# Designing a minibinder against a YkgJ family protein

The target is a YkgJ family cysteine cluster protein from Methanomicrobiales.

Target sequence: MLGVDDVRDQVGSIGFGCRGCGACCRRVAEDSNLVIVSPAEVRAIMAATGMAWDEVAEPYPDFIDAGNGGEYTLAWCIRRTADACIFLRDGRCSIYAHRPWICRTYPFMLVDDDLLVSECPGLGTPLSPGAAHDVALGLCRRQVAEAAEEAGVRAVYRKARVPPGGRVVIDSEGVKVLHD

Starting binder sequence: MREDAVREYRSLARKLQALSDEIVQKNEEPDSDSEDGKKEIEKLLKEYSEVSNKMKALREEYFF

The predicted pose of the binder on its target:
Amino acid sequence: MLGVDDVRDQVGSIGFGCRGCGACCRRVAEDSNLVIVSPAEVRAIMAATGMAWDEVAEPYPDFIDAGNGGEYTLAWCIRRTADACIFLRDGRCSIYAHRPWICRTYPFMLVDDDLLVSECPGLGTPLSPGAAHDVALGLCRRQVAEAAEEAGVRAVYRKARVPPGGRVVIDSEGVKVLHD
Amino acid sequence: MREDAVREYRSLARKLQALSDEIVQKNEEPDSDSEDGKKEIEKLLKEYSEVSNKMKALREEYFF
Repeated sequence: MLGVDDVRDQVGSIGFGCRGCGACCRRVAEDSNLVIVSPAEVRAIMAATGMAWDEVAEPYPDFIDAGNGGEYTLAWCIRRTADACIFLRDGRCSIYAHRPWICRTYPFMLVDDDLLVSECPGLGTPLSPGAAHDVALGLCRRQVAEAAEEAGVRAVYRKARVPPGGRVVIDSEGVKVLHD
Repeated sequence: MREDAVREYRSLARKLQALSDEIVQKNEEPDSDSEDGKKEIEKLLKEYSEVSNKMKALREEYFF
């Protein structure tokens, strides 16, 4: 795992400033802009917006056959319209201060010991040392939080039972039955 | 030898889990983005990274 100082140095050398263009919130392909969220992140958005769970989140769209007529998926995503994330309003994120980790750290992502960078018009904008530090801190906080959620899902998965003919989300809190 | 490495690895795994739980808890606190909250989280992240890297070194030397 990269340390915060190493990540800060790499991010600082690349540079970044959000231009508020909304491009990362738009659905340009069927599987683009999937914003995977933990139960804790869904609840934080619910608290900030007053929205119900089902208004904020939908199942990650890749379902796995359980072998008994049922199926399951292992994550939630922020709901989308045909064109974009439901929180893209007037070209900007309406929950900017309450964004889940994946959105807070965009265009950067840590994978193992590597910093990956997505395309973004804001890349190359000079960062102050303090701003680069905050970006790096967010990336490291995200990596630990996502690893913790993954471990929680694995623990639930080992004991999970999918109802025959049912559709469920298996998350770190348990098996959540989808009523369609 | 290898038994000692397994015991050390298991001890580090318990420490890593405890650090993970503490970081997740602090991330969810209202003051997690304050200067004091960030400093506390950064201290834990430093310890987490050190433990994670020791575990990686043990895996590469003795297990895989």

All structures and effects described here come from computation, not from experiment.

## Arginine in place of Glu28

Binding-wise, the Arg28 variant is predicted to be essentially unchanged. Either side chain in the binder's first helix only grazes target Ala40, which may explain why reversing the charge matters so little. The starting binder remains the template, the best design so far.

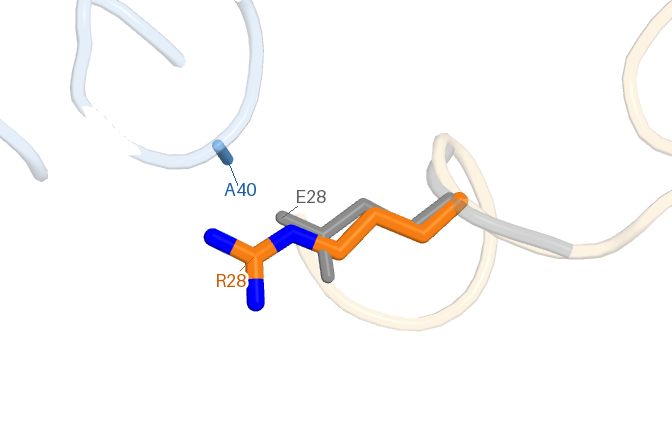
Arg28 near target Ala40, with the old side chain gray, the new one orange and the target blue. These views use one predicted model apiece and draw its polar contacts as dashes; the text goes by what most predictions agree on, which may be fewer bonds.

## Serine in place of Leu45, arginine in place of Ser49

Relative to the template, this design is predicted to bind far worse. In the second helix, Leu45 packs against target Val4 and Cys140, while Ser49 hydrogen-bonds to the backbone of target Met1. Neither replacement keeps a stable contact, and the binder docks differently. Lost hydrophobic packing is a plausible cause, though Arg49 may contribute.

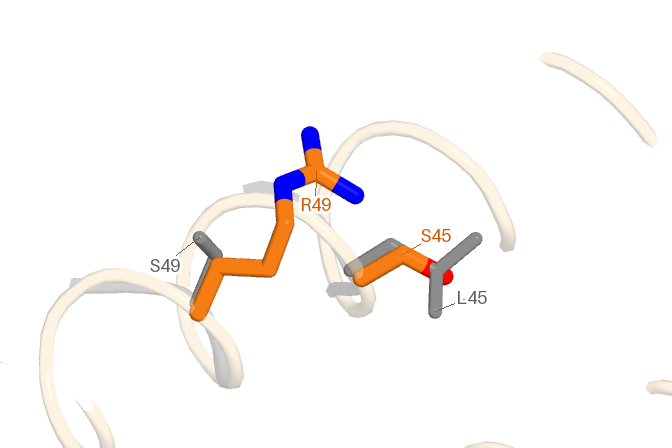
Ser45 and Arg49, with the old binder superimposed on the new pose.

## Tyrosine in place of Ser20

Carrying Tyr20, the binder is expected to be much weaker than the template. Serine merely brushes target Val144 and Ala148; tyrosine hydrogen-bonds to their backbones and packs against them and Ala147. Despite further gains nearby, packing is lost between Asn27 and target Trp101, Glu42 and target Leu137, and Tyr48 and target Val144. The ring seems to gain its contacts at the wider interface's expense.

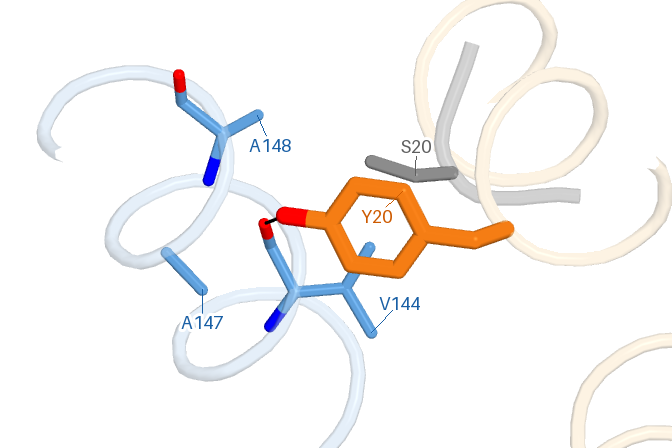
Tyr20 with target Val144, Ala147 and Ala148.

## Phenylalanine in place of Ser20, lysine in place of Glu42

With these substitutions, predicted binding is severely impaired. Glu42 hydrogen-bonds to target His133 and rests against Leu137, although it lies near the like-charged target Asp5. Lysine could in principle relieve that repulsion, but the variant yields no reliable pose, so its contacts cannot explain the result.

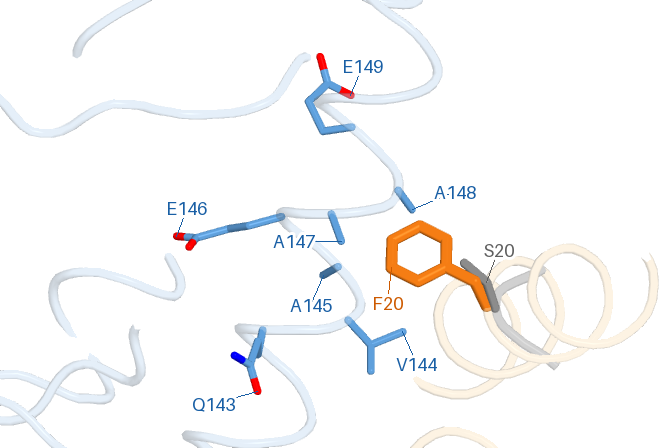
Phe20, placed on the template's pose, beside target residues Gln143 to Glu149.

## Tryptophan in place of Asn27

Binding-wise, the Trp27 variant is predicted to be greatly impaired. Asn27 packs against target Trp101 and Arg141 and hydrogen-bonds to the latter. Tryptophan adds packing on target Leu137 but gives up that bond. In the binder's loop, Ser32 loses its hydrogen bond to target Arg141, and Asp33 its salt bridges to target Arg104 and Arg141. The bulky ring apparently disrupts this polar network.

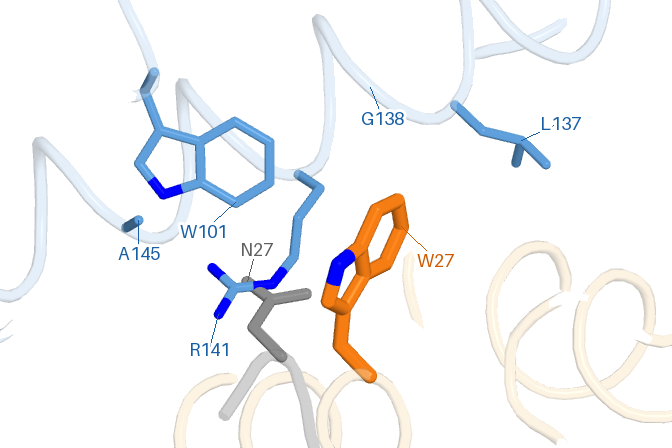
Trp27 with target Trp101, Leu137 and Arg141.

## Aspartate in place of Leu45

Relative to the template, the Asp45 variant is expected to bind far worse. Packing against target Val4 and Cys140 disappears, and the pose changes. Burying a charge is costly, and this result, like that with Ser45, suggests a need for a hydrophobic side chain.

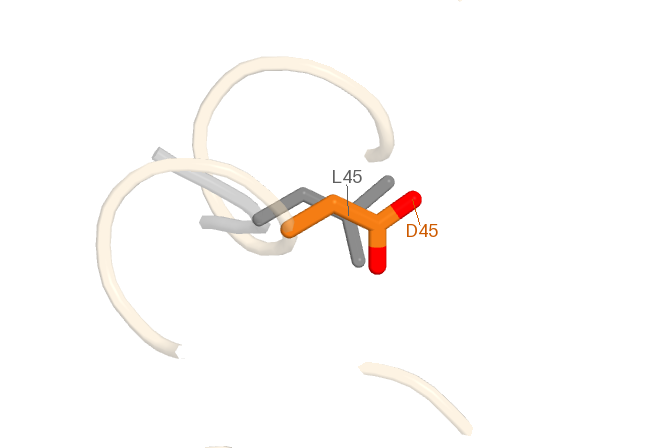
Asp45, with the old binder superimposed on the new pose.

## Valine in place of Ser52

Carrying Val52, the binder is predicted to be about as strong as the template. Valine packs against target Met1, which serine only skims, while binder Ser49 trades its hydrogen bond to that residue's backbone for packing. These changes may cancel, and the substitution is not kept.

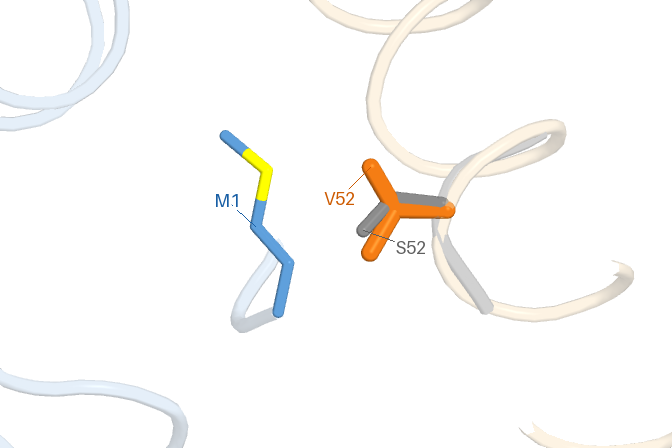
Val52 beside target Met1.

## Alanine in place of Glu42, arginine in place of Tyr48

This design is expected to bind much less well than the template. Ala42 retains none of glutamate's contacts. Tyr48 lies against target Met1 and Val144, a nonpolar surface suited to a ring, whereas Arg48 forms a salt bridge with target Asp31 in a different pose. Either substitution could be responsible.

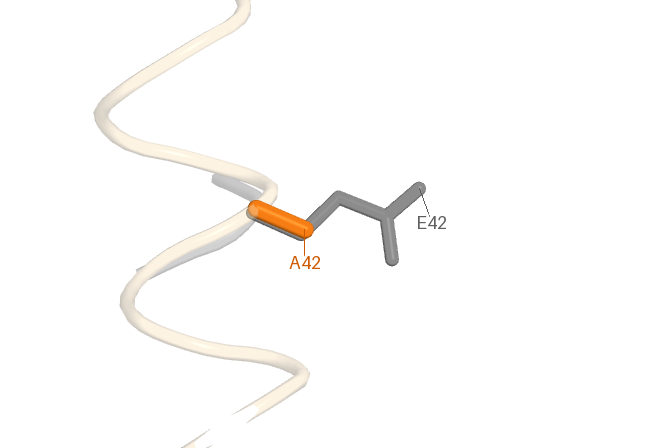
Ala42, with the old binder superimposed on the new pose.

## Aspartate in place of Asn27

Binding-wise, the Asp27 variant is predicted to be improved. Similar in size to asparagine, aspartate still packs against target Trp101 and turns the hydrogen bond with target Arg141 into a salt bridge. This charge pairing appears to outweigh the lost hydrogen bonds from Ser32 to target Arg141 and from Ser49 to target Met1. The design becomes the template.

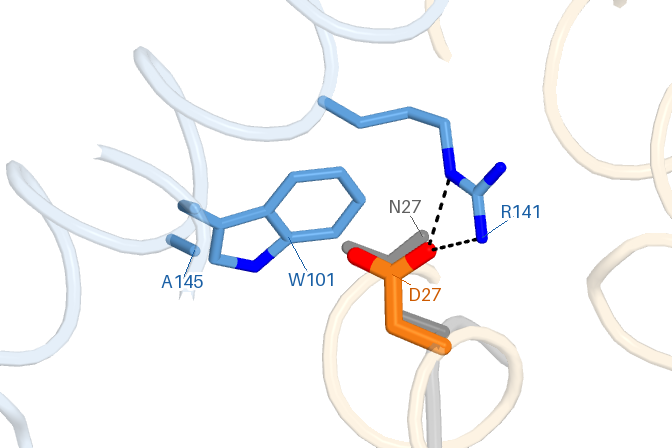
Asp27 with target Trp101 and Arg141.

## Tryptophan in place of Tyr48

Relative to the new template, the Trp48 variant is predicted to bind worse. It keeps tyrosine's packing on target Val144 but loses that on Met1, suggesting that the larger ring fits less well between them.

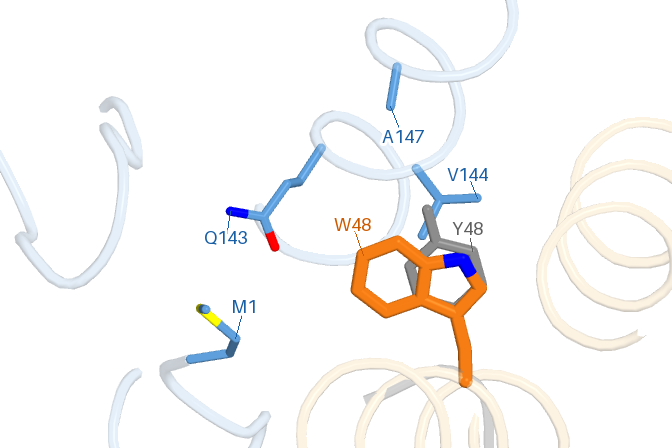
Trp48 with target Met1, Gln143, Val144 and Ala147.

## Valine in place of Ile23, lysine in place of Glu42

Carrying Val23 and Lys42, the binder is expected to be far weaker than the template. Ile23 packs against target Val144, but in the altered pose neither the shorter valine nor Lys42 holds a lasting contact. Again, removing the like charge near target Asp5 shows no benefit, although Glu42 is never changed alone.

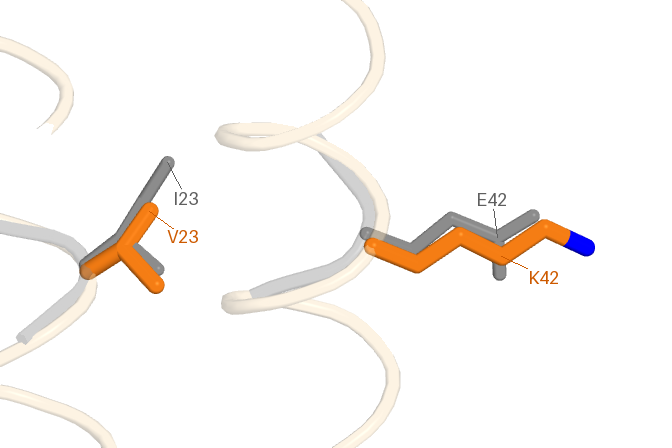
Val23 and Lys42, with the old binder superimposed on the new pose.

## Glutamine in place of Ser32, phenylalanine in place of Tyr48

With this pair, predicted binding falls well below the template's. Phe48 preserves packing on target Met1 and Val144, and Gln32 hydrogen-bonds to target Arg141, which serine now scarcely reaches. The second helix gains contacts, including a salt bridge from Lys46 to target Asp5. However, Asp33 loses its salt bridge to target Arg104, possibly the more important interaction.

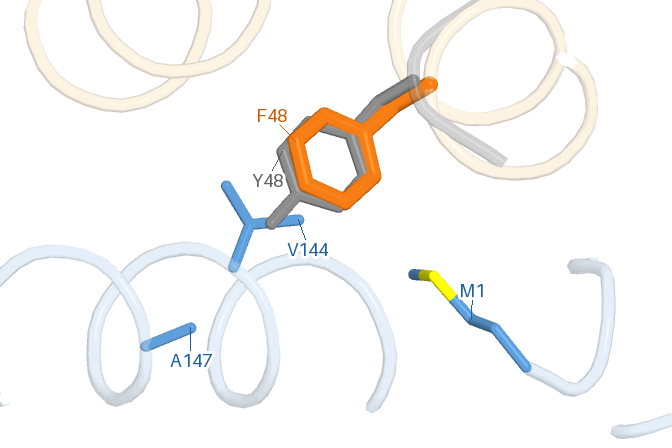
Phe48 with target Met1, Val144 and Ala147.

## Tryptophan in place of Val24, glutamine in place of Ser32

Binding-wise, this variant is predicted to be strongly impaired. Trp24 exchanges a glancing contact with target Ala148 for one with Ala40. Gln32 again bonds to target Arg141, while Asp33 parts from both target Arg104 and Arg141. The recurrence suggests that glutamine disturbs the loop, though it is never tested alone.

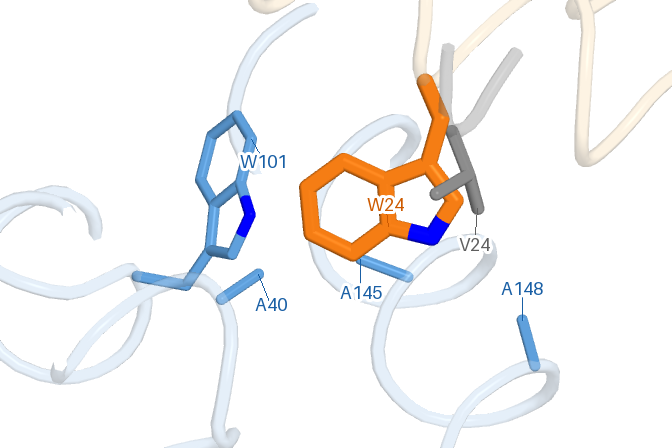
Trp24 with target Ala40, Trp101, Ala145 and Ala148.

## Serine in place of Val24, phenylalanine in place of Lys56

Relative to the template, this design is predicted to bind far worse. Ser24 loses valine's light touch on target Ala148, and Phe56 cannot replace lysine's salt bridge with target Asp113. The lost charge pair is a likely contributor, but the effects cannot be separated.

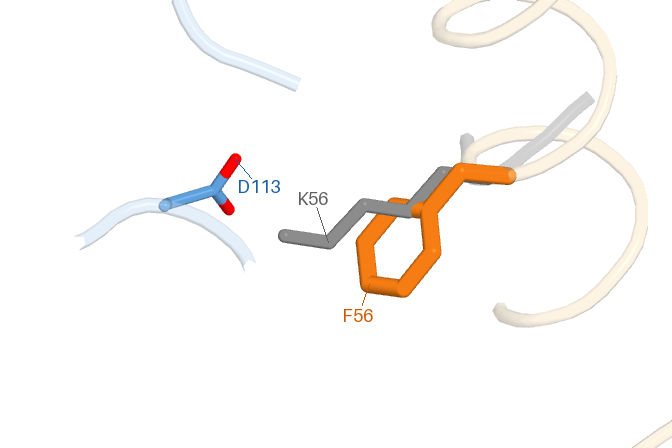
Phe56 near target Asp113.

## Lysine in place of Arg2, alanine in place of Gln17

Carrying Lys2 and Ala17, the binder is expected to be weaker than the template. Neither position in the first helix consistently touches the target before or after, so contacts leave this decline unexplained.

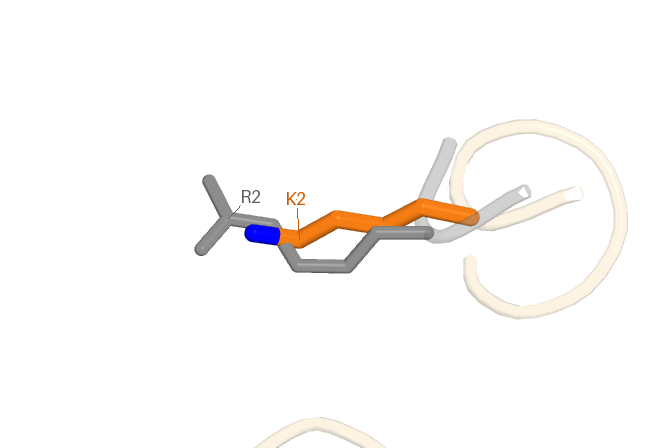
Lys2, with no target residue close enough to draw.

## Phenylalanine in place of Tyr48, proline in place of Lys56

These substitutions leave the binder impaired in predicted binding. Phe48 again maintains packing on target Met1 and Val144. Pro56 removes the salt bridge to target Asp113 and may strain the helix, making it the likelier cause, although the missing tyrosine hydroxyl could also matter.

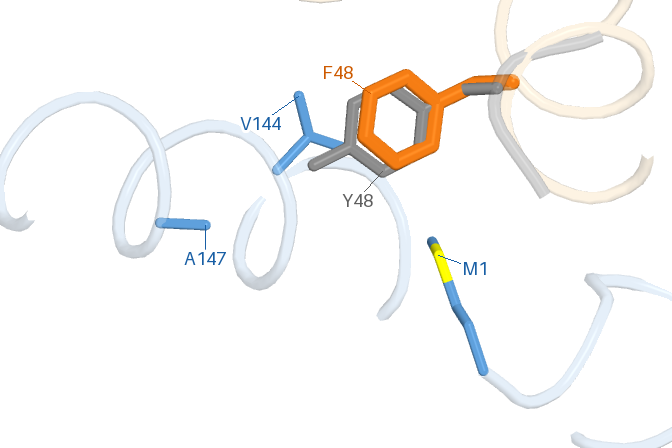
Phe48 with target Met1, Val144 and Ala147.

## Aspartate in place of Tyr9, alanine in place of Ser52

Binding-wise, this variant is predicted to be improved. Position 9 makes no regular target contact in either form, and Ala52, like serine, only grazes target Met1. Binder Ser49 gains packing on that methionine. Alanine may also stabilize the helix, but the contacts do not establish which substitution helps. Both are kept.

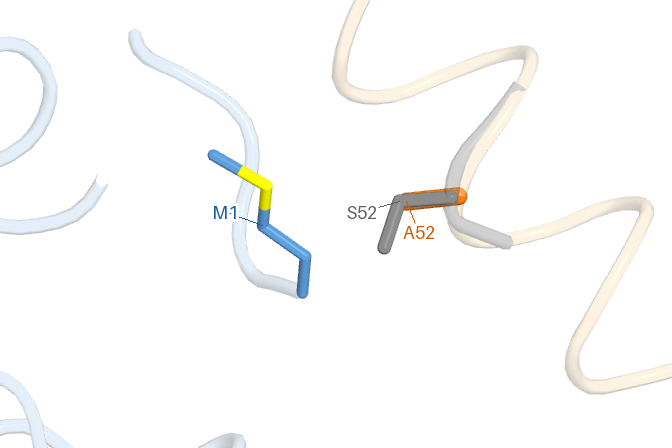
Ala52 beside target Met1.

## The final design

The best design carries Asp9, Asp27 and Ala52. It is predicted to bind far better than the starting binder, with a confidently modelled interface.

Final binder sequence: MREDAVREDRSLARKLQALSDEIVQKDEEPDSDSEDGKKEIEKLLKEYSEVANKMKALREEYFF

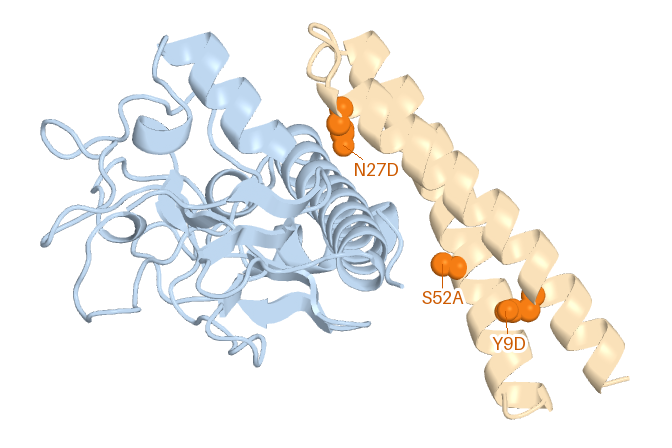
The final complex, with the target pale blue, the binder pale orange and the substituted side chains as orange spheres.

## What this target wants from a binder

The predictions favor a hydrophobic center: Leu45 against target Val4, Cys140 and Arg141, Ile41 against target Arg141, Ile23 against target Val144, and Tyr48 spanning target Met1 and Val144. Small residues at binder positions 49 and 52 fit beside target Met1, whose backbone hydrogen-bonds to binder Asn53.

Around this center, they favor complementary charges. Asp27 pairs with target Arg141, Asp33 with target Arg104 and Arg141, Lys38 with target Asp134, and Lys56 with target Asp113. Glu42 appears worth retaining for its contacts with target His133 and Leu137.

They disfavor large rings at binder positions 20 and 27, tryptophan at 48, polar residues at 45, and changes that pull Asp33 away from the target's arginines. In these models, extra contacts do not compensate for disturbing that network.